The target was a putative thioesterase domain-containing protein from Neisseria chenwenguii. Its site was largely helical, with adjoining loops and a short stretch of strand, and mixed exposed hydrophobic side chains with charged ones. The binder was an antibody Fv. All complexes were modeled, so structures and binding outcomes alike are predictions, not measurements.

Target sequence: MNADTVCAQILQDALLRYIPAVRTLGIRVLTADPRSVSLLLPLAENANHHTLFGGSSALAATLCGWAMTHLLCPDADGNIVIQNSKIRYLRPAFSDGTVSARITDEAAVAQFHEDFVTKGKAKIDIAVEIRSGGELATAFEGRYVALKR

Starting Fv: VH: DVQLQESGPSLVKPSQTLSLTCSVTGDTEKVKRVSWIRKFPGNRLEYMGYVKDDGFTFYNPSLKSRISITRDTSKNQYYLDLNSVTTEDTATYYCANISNDYWGQGTLVTVSA VL: DIVLTQSPATLSVTPGNSVSLSCRASQSFLLFGHWYQQKSHESPRLLIKYARIRMSGIPSRFRGRGRGTRFRLSINSVETEDFGMYFCQQSFLGRSTFGGGTKLEIK

Numbering is sequential along each chain; binder residues carry VH or VL, and unprefixed residues belong to the target. At the start, VH made mostly polar contacts around R17 and D77, while VL covered hydrophobic surface around C7, P34 and V117.

VH R33K/K52V was expected to leave binding about as it was. Lysine at VH 33 preserved the salt bridge to D77. Valine at VH 52 gave up another bridge to D77 and a hydrogen bond to Y18, but also removed a positive charge beside R17, which may have offset the loss. The starting Fv remained the working design.

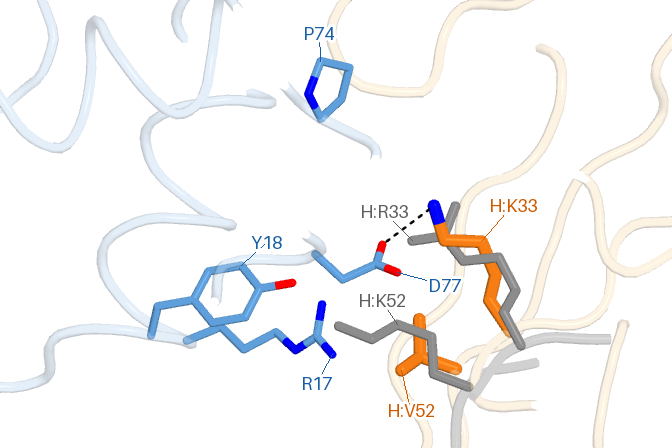
VH R33K/K52V near R17, Y18 and D77, with old side chains gray, new ones orange and target residues blue. Dashes in these pictures mark polar contacts in a single prediction; only those that persist from model to model count as bonds in the text.

The predicted verdict on VH D54R with VL Y50I was reduced binding. Arginine at VH 54 lost the salt bridge to R17 and found no steady partner. Isoleucine at VL 50 still lay against H113 and V117 but had no hydroxyl to hydrogen-bond with D75. Either polar loss could have been responsible.

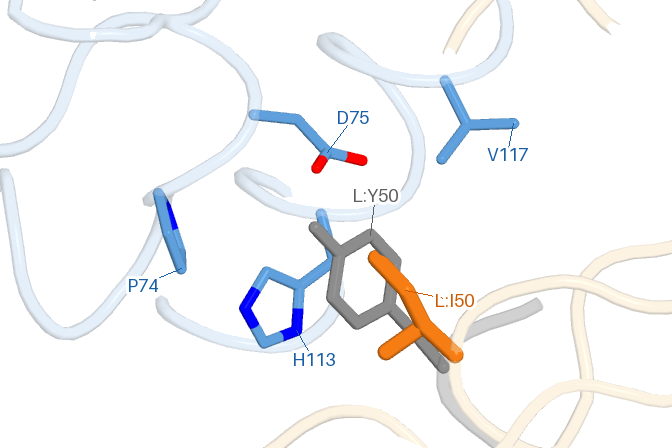
VL Y50I with P74, D75, H113 and V117.

Between the working design and the variant carrying VH S99T and VL R52S, neither was clearly the better predicted binder. VH 99 stayed at the fringe of the interface. Serine at VL 52 lost the arginine's backbone hydrogen bond to A110 and its salt bridge to E114, and the VH D54 bridge to R17 also lapsed. These links therefore seemed dispensable here, but neither mutation was kept.

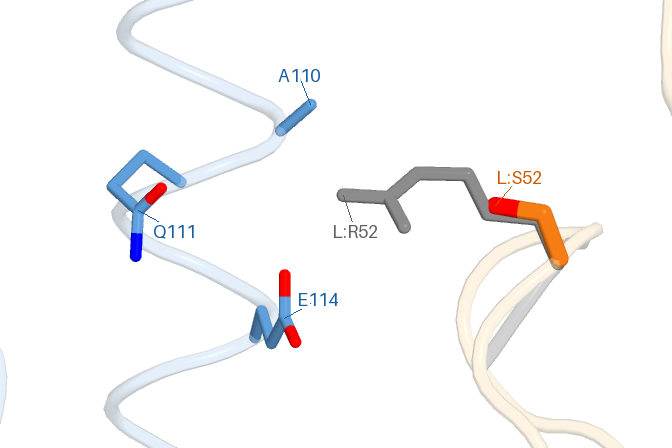
VL R52S with A110, Q111 and E114.

With VL I53F/G94E, the Fv was predicted to bind more loosely. Isoleucine at VL 53 had fitted against H113, E114 and V117, whereas phenylalanine held only E114, suggesting that the ring suited this helix face poorly. The new glutamate merely grazed R17 and H70, and the salt bridges from VH D54 and VL R52 were lost.

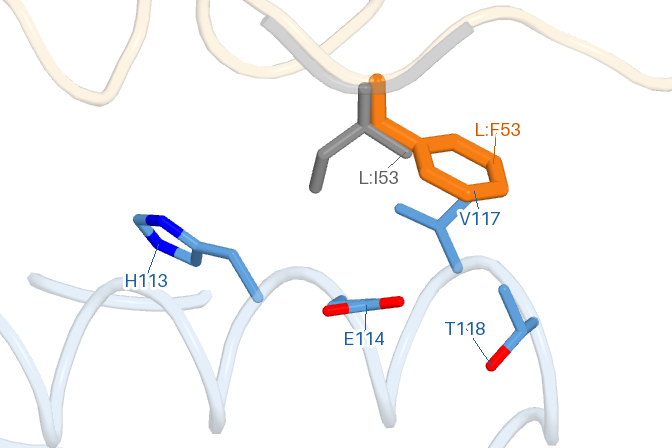
VL I53F with H113, E114, V117 and T118.

VH K32R with VL L30F was expected to improve binding, and this became the working design. VH 32 rested against R149 as before. At VL 30, leucine had reached only R35, while phenylalanine also engaged P34, I103, E106 and V109. Nearby, VL L31 gained contact with H113 and VL F32 with P34. Broader burial of nonpolar surface was the likelier cause, though the mutations were not tested apart.

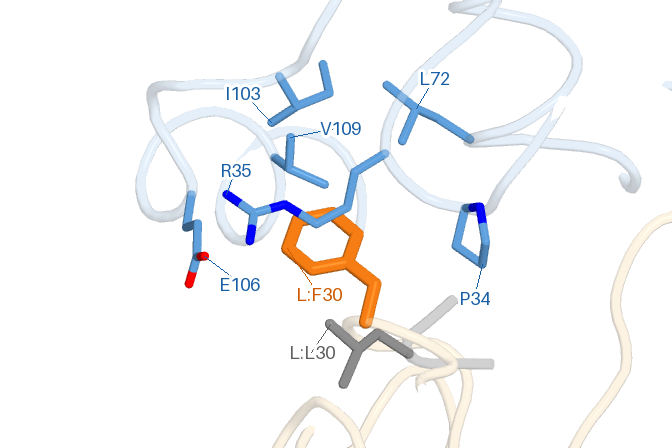
VL L30F with P34, R35, L72, I103, E106 and V109.

For VL F30H/Y50N, the computed verdict was greatly reduced binding. Histidine retained only P34 from the phenylalanine's patch, and the short asparagine scarcely reached H113 and V117, which tyrosine had covered. VL R52 also lost its bonds to A110 and E114. Smaller, more polar side chains apparently served these surfaces poorly.

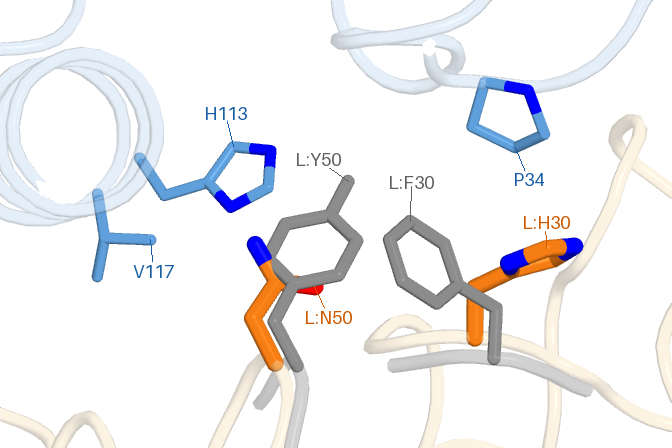
VL F30H/Y50N with P34, H113 and V117, the earlier binder superimposed on the new pose.

Of the working design and the variant with VH F56Y/I98R and VL I53V, the better predicted binder was the variant, which was carried forward. Isoleucine at VH 98 had made no lasting contact, but arginine formed a salt bridge with D77 and a hydrogen bond to the D75 backbone. VH Y56 still lay along R17 and VL V53 kept the isoleucine's partners, although VL R52 lost its bonds to A110 and E114. A long cation reaching the acidic patch was the most plausible source of the gain.

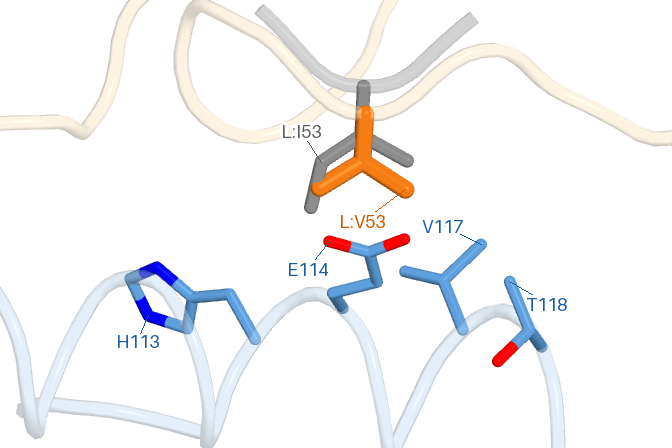
VL I53V with H113, E114, V117 and T118.

As for VH D54I with VL F30T, the modeled Fv bound far more loosely. Isoleucine could not replace the salt bridge to R17, and the small threonine lost the whole patch that phenylalanine had occupied. VL L31 also left A110, and VL R67 lost its bridge to E106. As with histidine earlier, the result was consistent with VL 30 needing hydrophobic bulk.

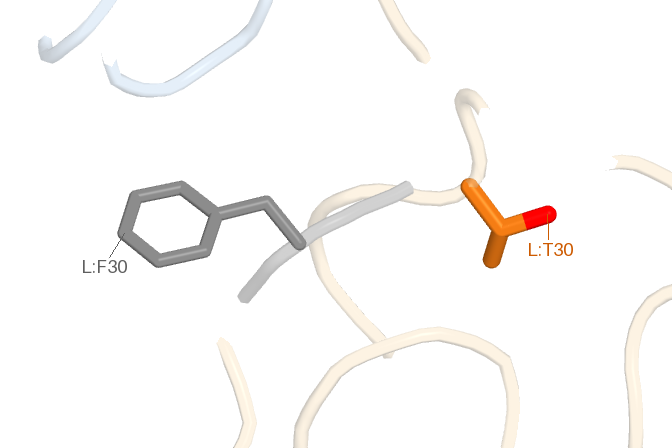
VL F30T, the earlier binder superimposed on the new pose, with no target residue near enough to draw.

VH D54N/Y56N/F58Y was expected to weaken binding. R17 had been held by both a carboxylate and an aromatic ring, and the two asparagines only brushed it. Tyrosine at VH 58 lost the phenylalanine's contact with I10. Elsewhere, VH K52 lost its hydrogen bond to Y18 and VL F30 exchanged I103 and E106 for D33, so the cost may have been spread across both chains.

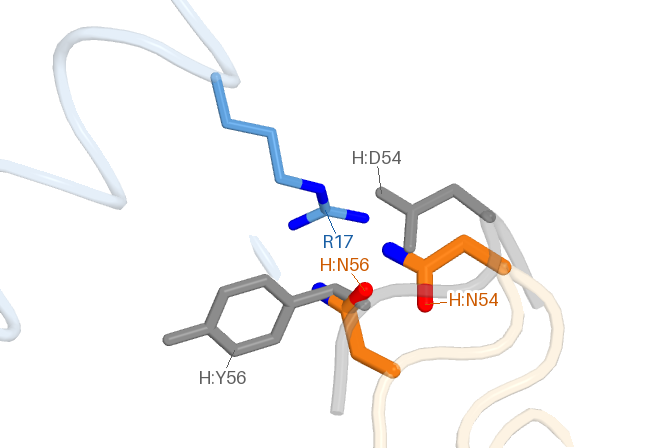
VH D54N/Y56N with R17.

The verdict on VL F29I/F92H was a predicted drop in binding. VL 29 went from glancing contact with P34 to no steady contact. Phenylalanine at VL 92 had spanned C7, A32, D33, P34 and L71, but histidine kept only P34. VL F30 also slipped off I103, E106 and V109, so thinner hydrophobic coverage around P34 was a reasonable explanation.

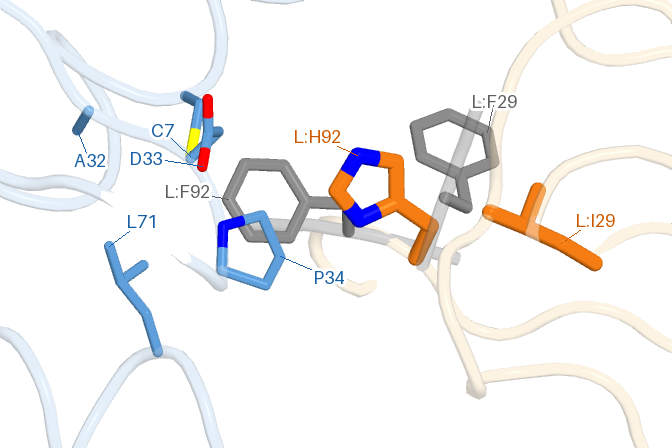
VL F29I/F92H with C7, A32, D33, P34 and L71.

Set against the working design, VL L31E/F92L came out about even in predicted binding and was not adopted. Leucine at VL 92 likewise kept only P34. Glutamate at VL 31 traded contacts with V109 and A110 for a salt bridge to R35 and a hydrogen bond to H113. R17 lost its bridge to VH D54 but gained a hydrogen bond with VH Y56. The new polar bonds may have compensated for the lost packing.

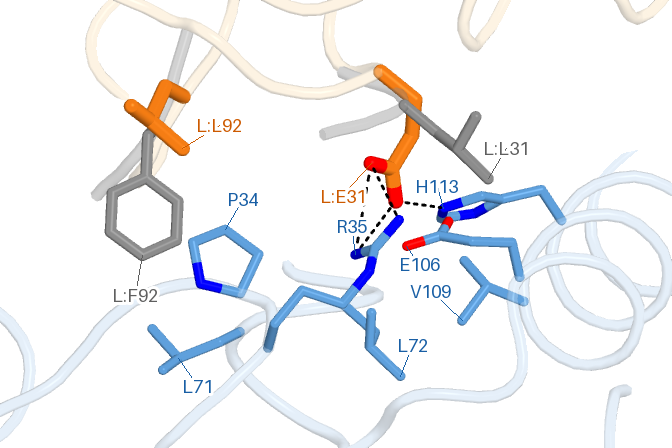
VL L31E/F92L with P34, R35, L71, V109 and H113.

Carrying VL F32Y/V53N, the Fv was predicted to hold the target much more loosely. Tyrosine at VL 32 kept P34 but lost L72 and H113, while asparagine at VL 53 kept E114 and V117 but also lost H113. VL F30 came away from R35 and I103. Both mutations put polar groups where nonpolar ones had met the target, which probably made burial costly.

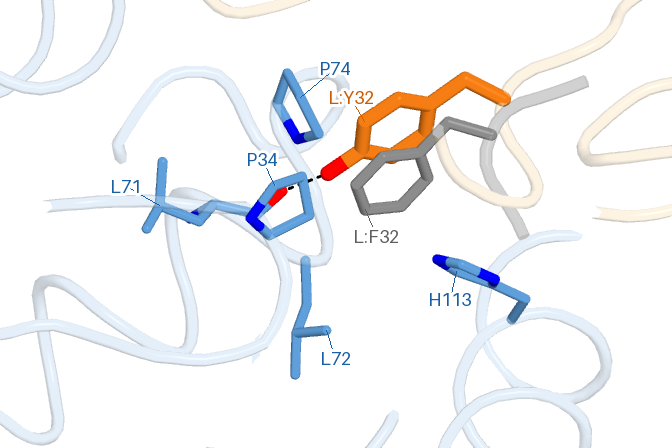
VL F32Y with P34, L71, L72, P74 and H113.

VH D54N/R98E was expected to weaken binding sharply. Neutral asparagine lost the salt bridge to R17. Glutamate at VH 98 lost the arginine's bonds to D77 and the D75 backbone, and brought a negative charge toward those aspartates. The result suggested that charge complementarity mattered on the VH side.

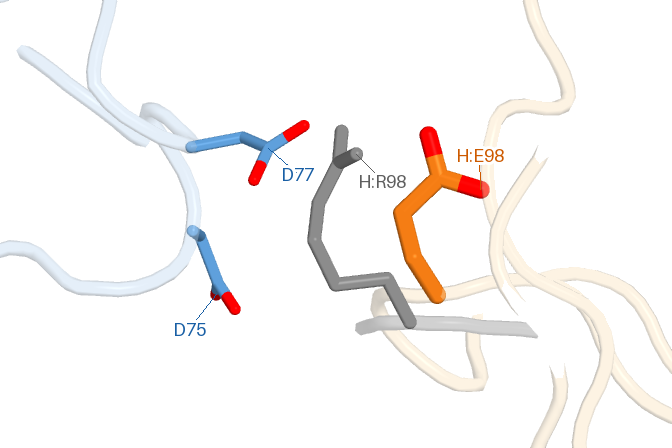
VH R98E with D75 and D77.

The modeled verdict on VH S99G with VL F29Y/K49Y was much weaker binding. Glycine lost only a faint contact with D75, and tyrosine at VL 29 reached beyond its predecessor to touch A3 and hydrogen-bond with D4. At framework position VL 49, tyrosine replaced the salt bridge to D75 with a hydrogen bond and packing. Losing that charge, along with the VL F30 contacts to R35 and I103, may have outweighed the additions.

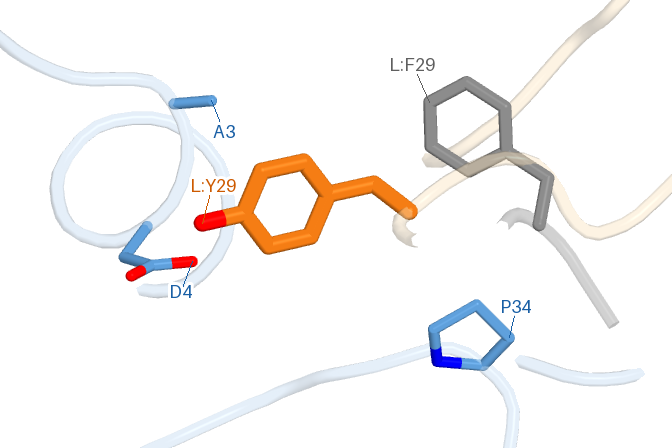
VL F29Y with A3, D4 and P34.

Of the working design and the variant with VH S99G and VL F32L, the variant was the better predicted binder and was kept. Glycine, like serine, only skimmed D75. Leucine lightly touched P34, L71, L72, P74 and H113, where phenylalanine had pressed against P34, L72 and H113, so the local contacts did not explain the gain. A wider adjustment might have: VH R33 gained a salt bridge to D77, VH K52 settled against D77, and VH R32 exchanged a like-charge contact with R149 for a hydrogen bond to its backbone.

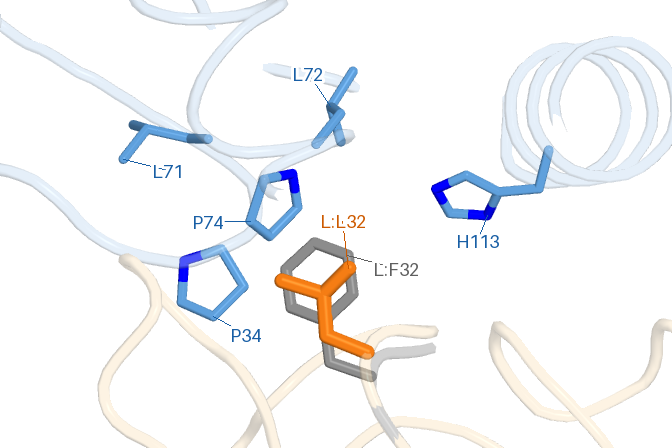
VL F32L with P34, L71, L72, P74 and H113.

That design was the best overall, carrying VH K32R/F56Y/I98R/S99G and VL L30F/F32L/I53V. It was predicted to bind far better than the start, with a confidently modeled interface.

Final Fv: VH: DVQLQESGPSLVKPSQTLSLTCSVTGDTEKVRRVSWIRKFPGNRLEYMGYVKDDGYTFYNPSLKSRISITRDTSKNQYYLDLNSVTTEDTATYYCANRGNDYWGQGTLVTVSA VL: DIVLTQSPATLSVTPGNSVSLSCRASQSFFLLGHWYQQKSHESPRLLIKYARVRMSGIPSRFRGRGRGTRFRLSINSVETEDFGMYFCQQSFLGRSTFGGGTKLEIK

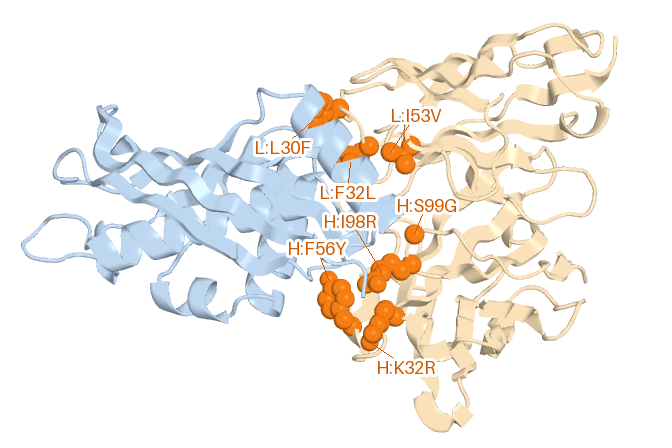
The whole final complex, with the target pale blue, the binder pale orange and side chains that differ from the start as orange spheres.

Mutations always came in groups, so preferences at single positions remained inferences. On VL, the predictions favored hydrophobic coverage: phenylalanine at VL 30 against P34, I103 and V109, and tyrosine at VL 50 with valine or isoleucine at VL 53 against H113 and V117. Leucine suited VL 32. Phenylalanine at VL 92 covered C7 and L71, although leucine was tolerated alongside VL L31E.

They also favored matched charges: arginine at VH 98 and lysine at VL 49 facing D75 and D77, supported by a cation at VH 33, and aspartate at VH 54 with an aromatic ring at VH 56 facing R17. The VH D54 bridge sometimes lapsed without penalty, but every design replacing that residue fared worse. The changes they argued against were small or polar residues at VL 30, added polarity at VL 32 and VL 53 together, a bulky ring at VL 53, and removing or reversing the positive charge at VL 49 or VH 98.